# Questions for a Binder Facing Ribonuclease P/MRP Protein Subunit POP5

The target is Ribonuclease P/MRP protein subunit POP5, from Elapidae: MVRFRNRYFLCEIISEDPRCRQFIEERIVHSAVKNAVARIHGDFGAACCSNAFSVKYLNAYTRVVLFCCRKDFYRLLWSSLPFITQLENRSQHCSCSFNTLHVGGKLSLTRVCILIGHRERVTRKRTKQISLWESDIIEQEEKNSKGHK

The starting design is an antibody Fv, with heavy chain HC and light chain LC, each numbered straight along its own sequence: VH: DVQLQESGPSLVKPSQTLSLTCSVTGDSIDSGSWSWIRKFPGNRLEYMGYVDLIDYTYYNPSLKSRISITRDTSKNQYYLDLNSVTTEDTATYYCANLEKSYWGQGTLVTVSA VL: DIVLTQSPATLSVTPGNSVSLSCRASQSIGFDLHWYQQKSHESPRLLIKYATTLASGIPSRFSGSGSGTDFTLSINSVETEDFGMYFCQQSYSMPLTFGGGTKLEIK

Here is the predicted structure of the unmutated complex.
């Protein structure tokens, strides 16, 4: 049995572009991350990223993405995420940003389900107490993502 | 090639639980979101919900607390349970992955006494 | 819930002619609109994704246009294999919803 040491990145893709959801697919998102790593860390970073990270989960409805990355390369990936400003498909592009919700060696299903479920309840217009709770979560996530300025 | 196949009873009595299985071959349910969709007599389609790789679920509010979608990754299957059925639940039920454009062939379930 | 209204309900056409099918959303959904074909006793087949993008393996005589609330599926030079039901589906917000369908039949 082989034991791999991995880091998981739970991210939300944020965009005001009405076309954005059509760009949220595995190939496009993987390329965006790889290109950002190459821009920030050069060809060495891009080569490491090609062999060391994968898109494990992607949901275009919730705009949530899960990356799995080897522990040895996770700092390269994490430092590059804030520099993703668009998704590209052929000659078209969509402005966006990646908001990192969680990074860890294992994924807490309860915490992730709460974050995803909270956003789904808001879209169903059950908002009073939940919107106050959601504001606290969003503020906390914004502080985390701004740590790379 | 990827195939999705629905299985389960074709006749269910009112007040019972409708239970269906989607068997997936050619791809793994450990990635993506796996949905149930039904088509009523008269060609009206209704999205019922999904389960994803972290067992997060979404259920259509129209089904309220009657619906449960679960999965078993060791069998590469996912399931629909619909409680307290009535004749209004008579429909053709499809399993699907909409992001990958996978659809099962559909199974007709009739709810009658 | 977002309501999708398809028109006409039935469209009769002679093979070789071109047709347009309409789908209107009750609110703006950007480009999050998809078109499906469903023939008798078959599962739905994706034709157009995100309003304008032709799905893999779909003939180029199919095309989609529109954004916001008004969307059109066009079939240039209808072939006999094209007869059947056509549905639009939105993915802008949950629950996902479908239009009532347009039946394309031989004239």
């Amino acid at each position: 049995m082989v034991r791999f040491r991995n880091r998981y990145f739970l991210c939300e893709i944020i965009s005001e572009d009405p076309r954005c959801r059509q760009f949220i697919e595995e190939r496009i998102v993987h390329s965006a991350v790889k290109n950002a790593v190459a821009r920030i860390h050069g060809d060495f970073g891009a080569a490491c990223c090609s062999n060391a990270f994968s898109v494990k989960y992607l949901n275009a409805y919730t705009r949530v993405v899960l990356f799995c990355c080897r522990k040895d390369f996770y700092r390269l990936l994490w430092s590059s995420l804030p520099f993703i400003t668009q998704l590209e498909n052929r000659s078209q592009h969509c402005s966006c940003s990646f908001n990192t919700l969680h990074v860890g060696g294992k994924l807490s299903l309860t915490r992730v389900c709460i974050l995803i479920g909270h956003r789904e309840r808001v879209t169903r217009k059950r908002t009073k107490q939940i919107s106050l709770w959601e504001s606290d979560i969003i503020e906390q996530e914004e502080k985390n993502s701004k740590g790379h300025k | 090639d990827v195939q999705l196949q629905e299985s389960g009873p074709s006749l269910v009595k009112p007040s019972q639980t409708l239970s269906l299985t989607c068997s997936v071959t050619g791809d793994s349910i450990d990635s993506g979101s796996w949905s149930w969709i039904r088509k009523f007599p008269g060609n009206r389609l209704e999205y019922m919900g999904y389960v994803d790789l972290i067992d997060y679920t979404y259920y259509n509010p129209s089904l309220k607390s009657r619906i449960s979608i679960t999965r078993d990754t060791s069998k590469n299957q996912y399931y629909l349970d619909l409680n307290s059925v009535t004749t209004e639940d008579t429909a053709t039920y499809y399993c699907a992955n909409l992001e990958k454009s996978y659809w099962g062939q559909g199974t007709l379930v009739t709810v009658s006494a | 819930d977002i309501v999708l209204t398809q028109s006409p309900a039935t469209l009769s056409v002679t093979p070789g002619n071109s047709v347009s099918l309409s789908c209107r959303a009750s609110q703006s959904i950007g480009f999050d609109l998809h078109w499906y074909q469903q023939k008798s006793h078959e599962s739905p087949r994706l034709l157009i994704k995100y309003a304008t993008t032709l799905a893999s393996g779909i003939p180029s005589r199919f095309s989609g246009s529109g954004s916001g609330t008004d969307f059109t599926l066009s079939i240039n030079s209808v072939e006999t294999e094209d007869f059947g039901m056509y549905f639009c589906q939105q993915s802008y917000s949950m629950p996902l919803t479908f239009g009532g369908g347009t039946k394309l039949e031989i004239k």

Every structure and every outcome described here is a model's prediction; none has been measured in a laboratory.

## 1. LC tyrosine 92 to glutamate

What happens if the third light-chain loop gives up an aromatic ring for a negative charge, with LC tyrosine 92 to glutamate? Predicted affinity falls, and the starting design remains the working design. LC Tyr92 only grazes target Arg21 to begin with, and the model cannot settle on a position for the glutamate. An acid near an arginine sounds attractive, but opposite charge alone evidently doesn't rescue this change. The likelier reading is that the loss of the ring costs more than the charge returns.

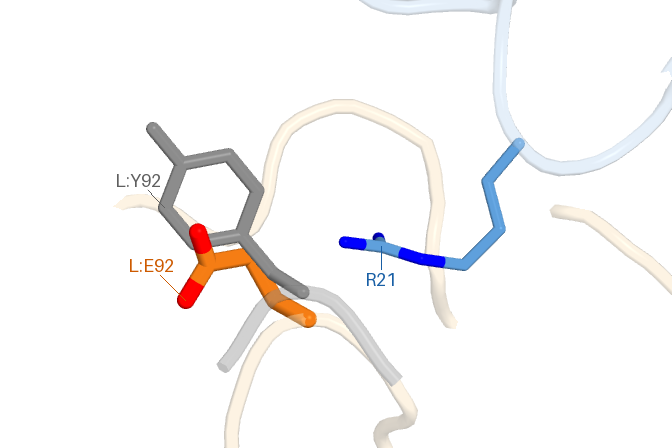
Close-up of LC tyrosine 92 to glutamate, with the old side chain in gray, the new one in orange and target Arg21 in blue. These views use one predicted model apiece and draw its polar contacts as dashes; the text goes by what most predictions agree on, which may be fewer bonds.

## 2. LC tyrosine 92 to phenylalanine

Suppose the ring stays and only the hydroxyl goes: how does LC tyrosine 92 to phenylalanine fare? This candidate also comes out behind in the prediction, so tyrosine is kept. The light touch on target Arg21 is again replaced by a side chain whose placement the model doesn't trust. Glutamate is polar without a ring; phenylalanine is a ring without a polar tip. Since both do worse, the position seems to favor tyrosine's combination of the two, though the contacts don't show what the hydroxyl does.

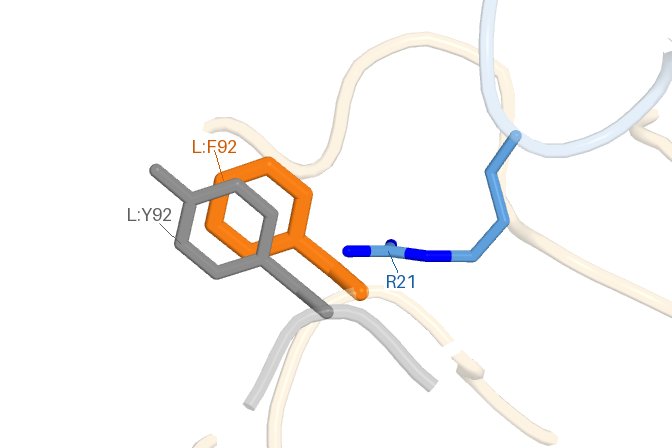
Close-up of LC tyrosine 92 to phenylalanine, with target Arg21 drawn.

## 3. HC glutamate 99 to glutamine

Now to the third heavy-chain loop. Does it matter if HC glutamate 99 to glutamine removes a charge while keeping nearly the same size and shape? It does: the change is predicted to boost binding, and HC Gln99 joins the working design. Before and after, residue 99 packs against target Tyr61. One inference is that a neutral side chain sits more easily against that aromatic ring than a charged one. The modelled pose also shifts, and HC Ile54, in another loop, now reaches target Cys113, so the gain may not be purely local.

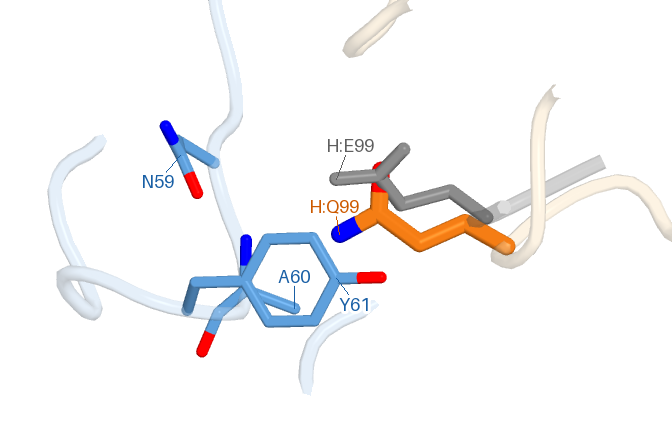
Close-up of HC glutamate 99 to glutamine, with target Asn59, Ala60 and Tyr61 drawn.

## 4. LC glycine 30 to histidine

Glycine has no side chain at all. What if the first light-chain loop receives a large one, through LC glycine 30 to histidine? Predicted affinity falls sharply, and the glycine stays. In the working design LC Gly30 just brushes target Pro18. The histidine gets no trustworthy position in the model. Its bulk is the plainest suspect: where a glycine already lies close to the target, a ring probably has little room.

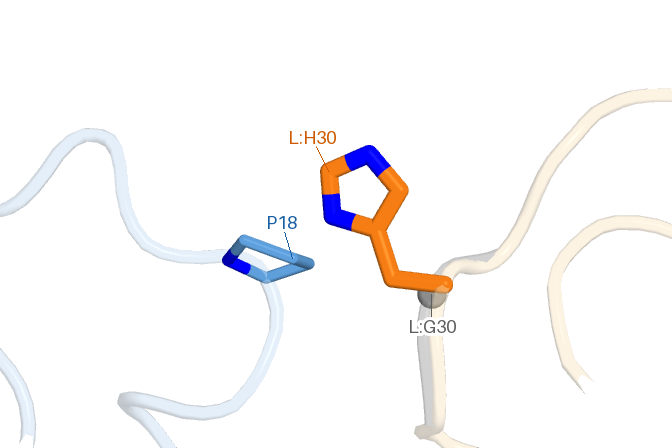
Close-up of LC glycine 30 to histidine, laid onto the earlier design's pose, with target Pro18 drawn.

## 5. LC serine 93 to asparagine

Can a residue matter if it touches nothing? Consider LC serine 93 to asparagine, a swap of one small polar side chain for a somewhat larger one in the third light-chain loop. The candidate underperforms in silico, and the serine is retained. Neither residue makes a lasting contact with the target, although the modelled pose moves. The contacts therefore don't explain the loss. The neighboring residues of this loop do lie near the target, but how the change might act through them remains open.

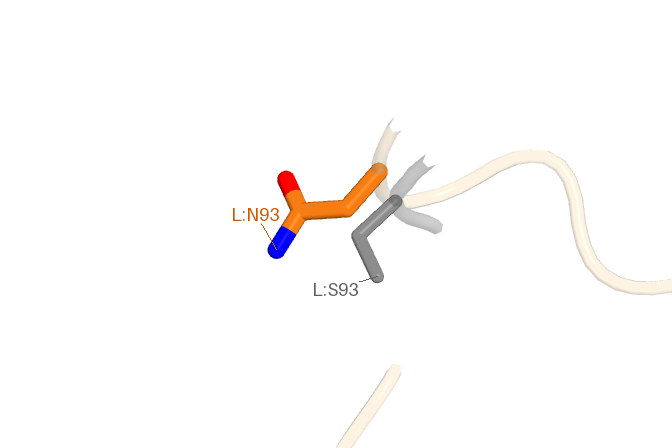
Close-up of LC serine 93 to asparagine, where no target residue is close enough to be drawn.

## 6. HC tyrosine 56 to tryptophan

If one aromatic ring is good, is a bigger one better? Try HC tyrosine 56 to tryptophan, in the second heavy-chain loop. The answer in the prediction is no: the change is computed to be unfavorable, and the working design is unchanged. HC Tyr56 lies against target Cys113, Ile116 and Gly117, on a helix. The model has no firm place for the tryptophan there. Perhaps the larger ring system is simply too big for the space that tyrosine occupies.

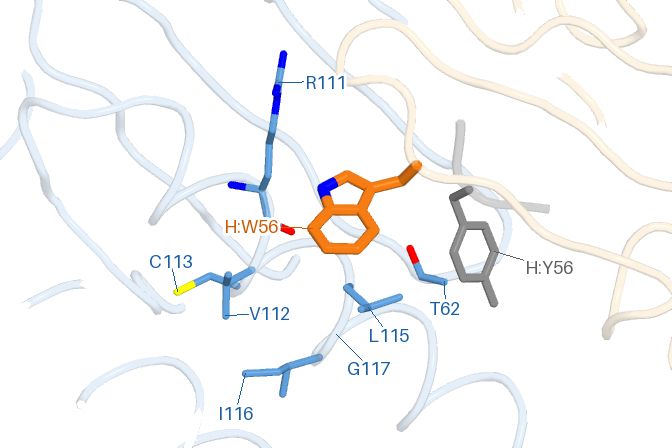
Close-up of HC tyrosine 56 to tryptophan, with target Thr62, Arg111, Val112, Cys113, Leu115, Ile116 and Gly117 drawn.

## 7. HC leucine 53 to tyrosine, HC tyrosine 56 to methionine

What if the same loop moves its aromatic ring, with HC leucine 53 to tyrosine and HC tyrosine 56 to methionine made together? Predicted affinity falls, and neither change is kept. Yet residue 53 looks busier than before. HC Leu53 packs on target Tyr57 alone, while HC Tyr53 packs on target Lys56 and Tyr57 and its side chain hydrogen-bonds to their backbone. Residue 56 goes the other way: the methionine loses the hold on target Cys113, Ile116 and Gly117. A fair inference is that the new contacts don't repay the lost ones, but the pair cannot tell us what each change does alone.

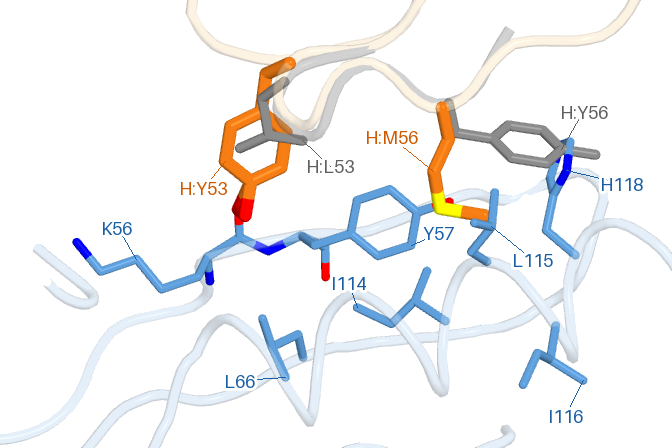
Close-up of HC tyrosine 56 to methionine and HC leucine 53 to tyrosine, with target Lys56, Tyr57, Leu66, Ile114, Leu115, Ile116 and His118 drawn.

## 8. LC aspartate 32 to methionine

How much can rest on one charge? In the first light-chain loop, LC aspartate 32 to methionine trades an acid for a greasy side chain. The candidate comes out far behind in the prediction, and the aspartate stays. LC Asp32 packs against target Arg21 and forms a salt bridge with it. Methionine carries no charge to answer the arginine, and the model doesn't place it with any confidence. Losing that charge pairing is the natural explanation for so large a drop.

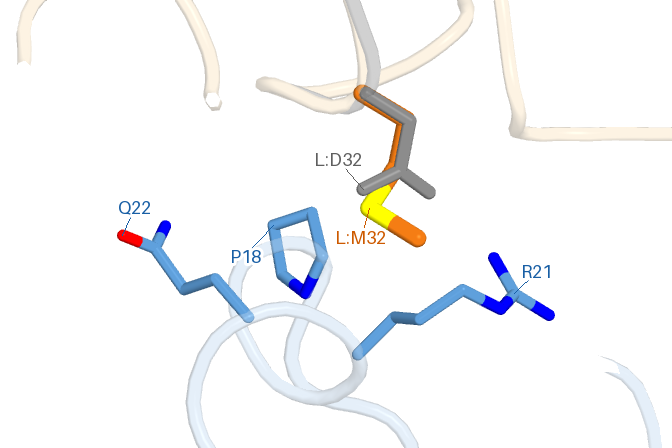
Close-up of LC aspartate 32 to methionine, laid onto the earlier design's pose, with target Pro18, Arg21 and Gln22 drawn.

## 9. LC isoleucine 29 to valine

Here is a subtler case: LC isoleucine 29 to valine, which trims a single carbon from the first light-chain loop. Would anyone notice? The prediction does. The candidate outperforms the working design in silico, and LC Val29 is carried forward beside HC Gln99. Neither isoleucine nor valine makes a steady contact with the target. What changes is elsewhere: HC Ser33 now packs against target Tyr61. How a small trim in one chain leads to a contact in the other isn't something the contacts reveal.

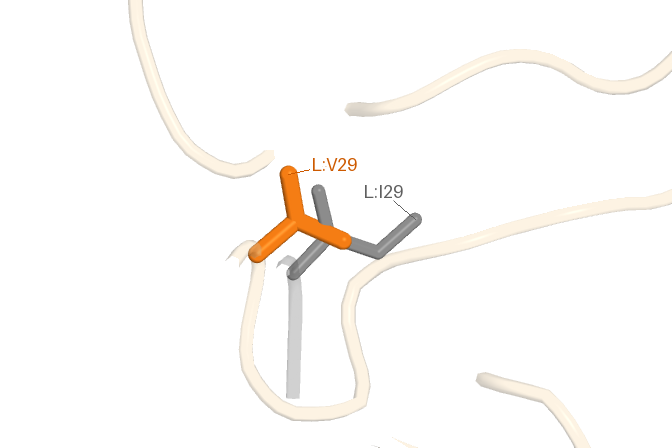
Close-up of LC isoleucine 29 to valine, where no target residue is close enough to be drawn.

## 10. HC tyrosine 56 to phenylalanine, HC leucine 98 to isoleucine

Both changes here look gentle: HC tyrosine 56 to phenylalanine drops a hydroxyl, and HC leucine 98 to isoleucine only reshapes a greasy side chain. Is the result gentle too? Far from it; predicted affinity falls heavily, and both are set aside. HC Phe56 still packs on target Ile116 but loses Cys113, while residue 98 grazes target Tyr61 before and after. Contacts also vanish at unchanged positions: HC Ser33 on target Tyr61, the HC Asp52 hydrogen bond to target Asn59, and a backbone-to-backbone hydrogen bond between LC Phe31 and target Pro18. The missing hydroxyl may contribute, but the two changes are not separated.

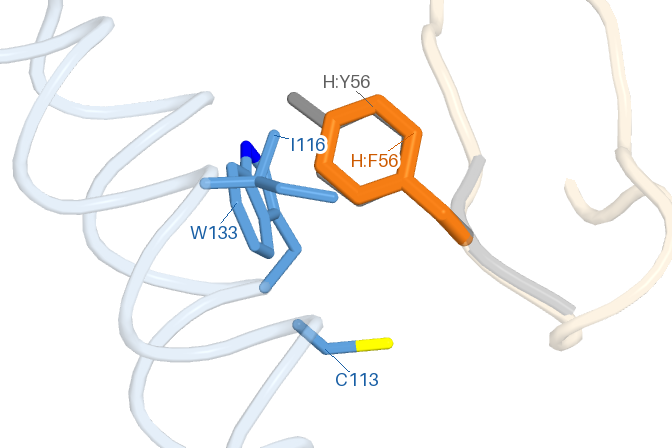
Close-up of HC tyrosine 56 to phenylalanine, with the old binder laid onto the new pose and target Cys113, Ile116 and Trp133 drawn.

## 11. HC aspartate 52 to glutamine, LC tyrosine 92 to phenylalanine

What if one change falls in each chain, HC aspartate 52 to glutamine and LC tyrosine 92 to phenylalanine? Together they are predicted to diminish binding severely, and the working design stands. HC Asp52 hydrogen-bonds to target Tyr57 and Asn59 and packs on Tyr57; LC Tyr92 now offers a backbone hydrogen bond to target Arg21. The model is unsure of both replacements. The light-chain change already did worse alone, in an earlier background. The deeper fall here hints that losing the aspartate's charge hurts as well, but doesn't prove it.

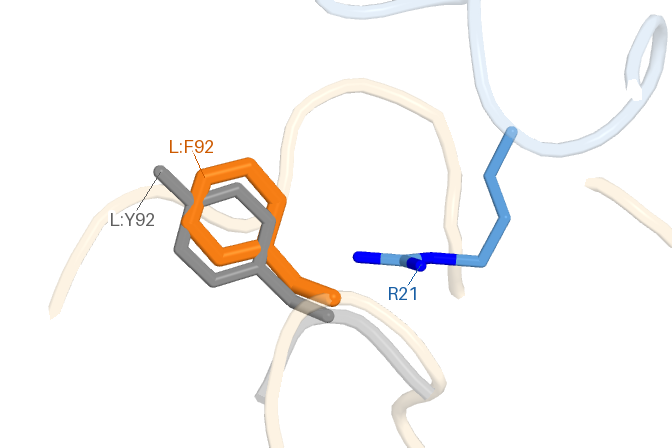
Close-up of LC tyrosine 92 to phenylalanine, laid onto the earlier design's pose, with target Arg21 drawn.

## 12. HC isoleucine 54 to valine, LC glycine 30 to alanine

Can the heavy chain spare one carbon while the light chain gains one? That is HC isoleucine 54 to valine with LC glycine 30 to alanine. The pair comes out behind in the prediction, and neither is adopted. HC Ile54 packs on target Tyr57, Leu109 and Val112; the shorter valine keeps the last two but lets go of Tyr57. LC Ala30 merely skims target Pro18, as the glycine did. The contacts of HC Ser33 with target Tyr61, HC Asp52 with Asn59 and LC Phe31 with Pro18 are lost too. Valine's smaller greasy surface is a plausible part of the cause, but not an isolated one.

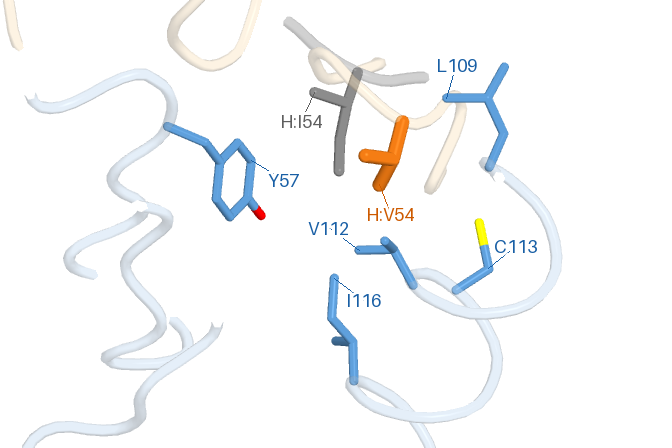
Close-up of HC isoleucine 54 to valine, with target Tyr57, Leu109, Val112, Cys113 and Ile116 drawn.

## 13. HC tyrosine 50 to threonine

Threonine, like tyrosine, has a hydroxyl. Is that enough for HC tyrosine 50 to threonine to succeed in the second heavy-chain loop? The prediction says no, by a wide margin, and the tyrosine remains. HC Tyr50 hydrogen-bonds to target Asn59 and packs on target Tyr61. The model finds no dependable arrangement for the threonine. A hydroxyl on a short side chain probably cannot replace a large aromatic residue that does both jobs.

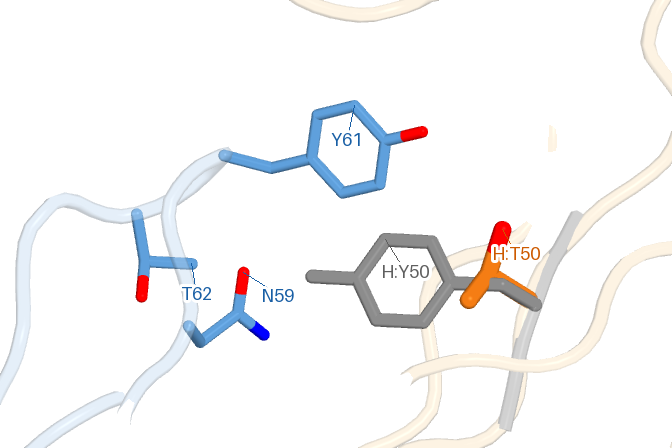
Close-up of HC tyrosine 50 to threonine, laid onto the earlier design's pose, with target Asn59, Tyr61 and Thr62 drawn.

## 14. HC serine 101 to glycine, LC phenylalanine 31 to tyrosine

What does a hydroxyl bring when it is added, not removed? LC phenylalanine 31 to tyrosine adds one, alongside HC serine 101 to glycine, which strips away a small side chain. The candidate comes out ahead in the prediction, and both changes enter the working design. LC Tyr31 keeps the packing on target Pro18 and Arg19 and the backbone pairing with Pro18, then adds a hydrogen bond to Arg19. HC residue 101 has no steady target contact in either form. The new polar contact is the visible candidate for the gain, but the glycine's share is unknown.

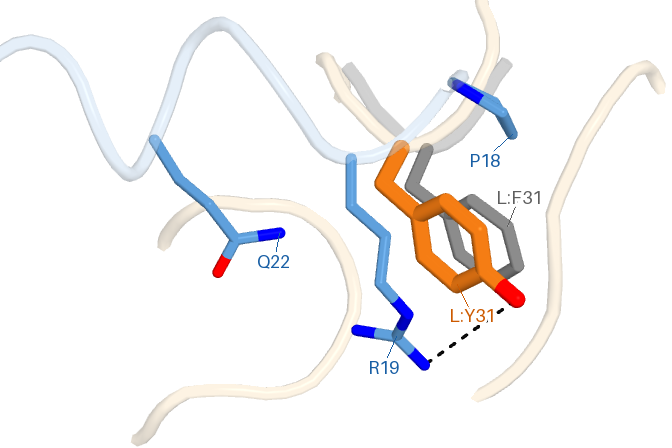
Close-up of LC phenylalanine 31 to tyrosine, with target Pro18, Arg19 and Gln22 drawn.

## 15. HC aspartate 55 to asparagine

Does every charge in the second heavy-chain loop count? HC aspartate 55 to asparagine removes one at almost no cost in size. Predicted affinity stays about level, and the working design keeps its aspartate. Both side chains make only a passing touch on target Cys113. With so little contact, it is unsurprising that the charge has little effect.

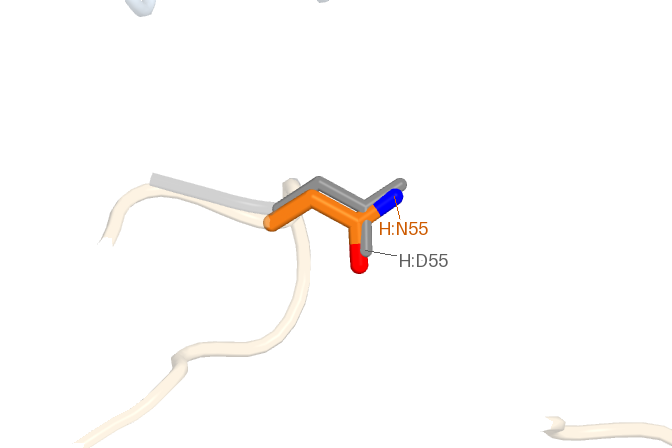
Close-up of HC aspartate 55 to asparagine, where no target residue is close enough to be drawn.

## 16. HC aspartate 52 to glutamate, LC glycine 30 to alanine

If the charge is preserved and the side chain merely grows, is position 52 content? HC aspartate 52 to glutamate tests this together with LC glycine 30 to alanine. The pair underperforms badly in silico, and both are dropped. Curiously, HC Glu52 keeps the hydrogen bonds to target Tyr57 and Asn59 and the packing on Tyr57, and LC Ala30 packs more fully on target Pro18. But the pose shifts: HC Ser33 and HC Tyr50 lose their packing on target Tyr61, and HC Ile54 loses target Tyr57. Added length at either position might displace its neighbors; which one is responsible can't be told.

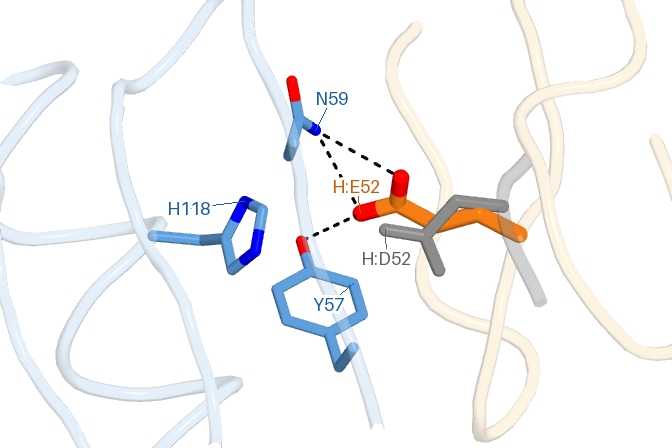
Close-up of HC aspartate 52 to glutamate, with target Tyr57, Asn59 and His118 drawn.

## 17. HC isoleucine 54 to tryptophan, LC serine 91 to glutamine

Would a much larger greasy side chain grip better? HC isoleucine 54 to tryptophan asks that, paired with LC serine 91 to glutamine. The two are computed to be strongly unfavorable, and the working design stays put. HC Ile54 nestles against target Tyr57, Leu109, Val112 and Cys113, while LC Ser91 gives a backbone hydrogen bond to target Arg21. Neither replacement is placed reliably. Excess bulk is a reasonable suspicion at both positions, but the blame can't be divided.

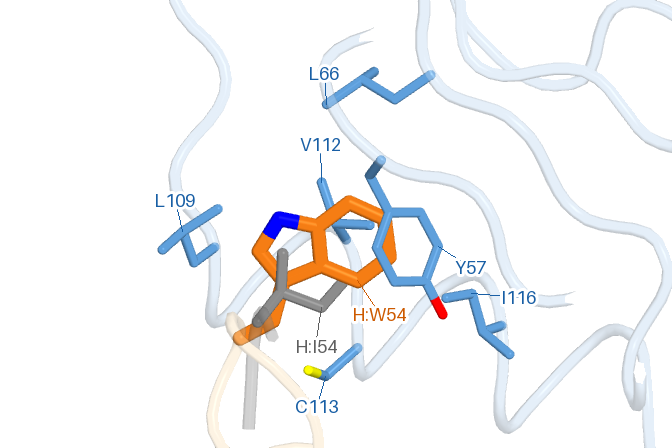
Close-up of HC isoleucine 54 to tryptophan, laid onto the earlier design's pose, with target Tyr57, Leu66, Leu109, Val112, Cys113 and Ile116 drawn.

## The final design

The overall best is the candidate from question 14, carrying HC Gln99, HC Gly101, LC Val29 and LC Tyr31. Its predicted affinity is far above that of the starting design, and the model is moderately confident in its interface.

The final design, HC and LC: VH: DVQLQESGPSLVKPSQTLSLTCSVTGDSIDSGSWSWIRKFPGNRLEYMGYVDLIDYTYYNPSLKSRISITRDTSKNQYYLDLNSVTTEDTATYYCANLQKGYWGQGTLVTVSA VL: DIVLTQSPATLSVTPGNSVSLSCRASQSVGYDLHWYQQKSHESPRLLIKYATTLASGIPSRFSGSGSGTDFTLSINSVETEDFGMYFCQQSYSMPLTFGGGTKLEIK

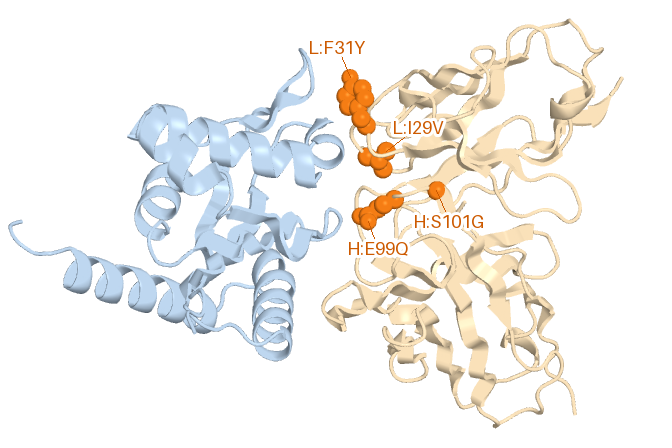
The whole final complex, with the target in pale blue, the binder in pale orange and the side chains that differ from the start as orange spheres.

## What does this target want from a binder?

The predictions favor a heavy chain that meets both greasy and polar surface. Against target Leu109, Val112 and Cys113, HC position 54 favors isoleucine; valine and tryptophan both did worse, though each came with a second change. HC position 56 favors tyrosine against target Cys113 and Ile116: tryptophan failed alone, methionine and phenylalanine in pairs. HC position 50 favors a large aromatic residue with a hydroxyl, serving target Asn59 and Tyr61. HC position 52 appears to want the short acid aspartate for target Tyr57 and Asn59, with the caution that its alternatives were only tried in company. At HC position 99, a neutral polar side chain against target Tyr61 is favored over a charged one.

The light chain's task is to answer target Arg19 and Arg21. The predictions favor a negative charge at LC position 32 and tyrosine at 92, and they lean toward tyrosine at 31. Close to target Pro18, LC position 30 is best left as glycine: histidine fared very badly, and alanine appeared only in losing pairs.

What should be avoided, then? On these predictions, oversized side chains in snug places, the loss of the acid facing target Arg21, and the assumption that more contacts must mean a better design. Nor are residues away from the target free to vary: LC positions 29 and 93 both shifted the outcome without touching it.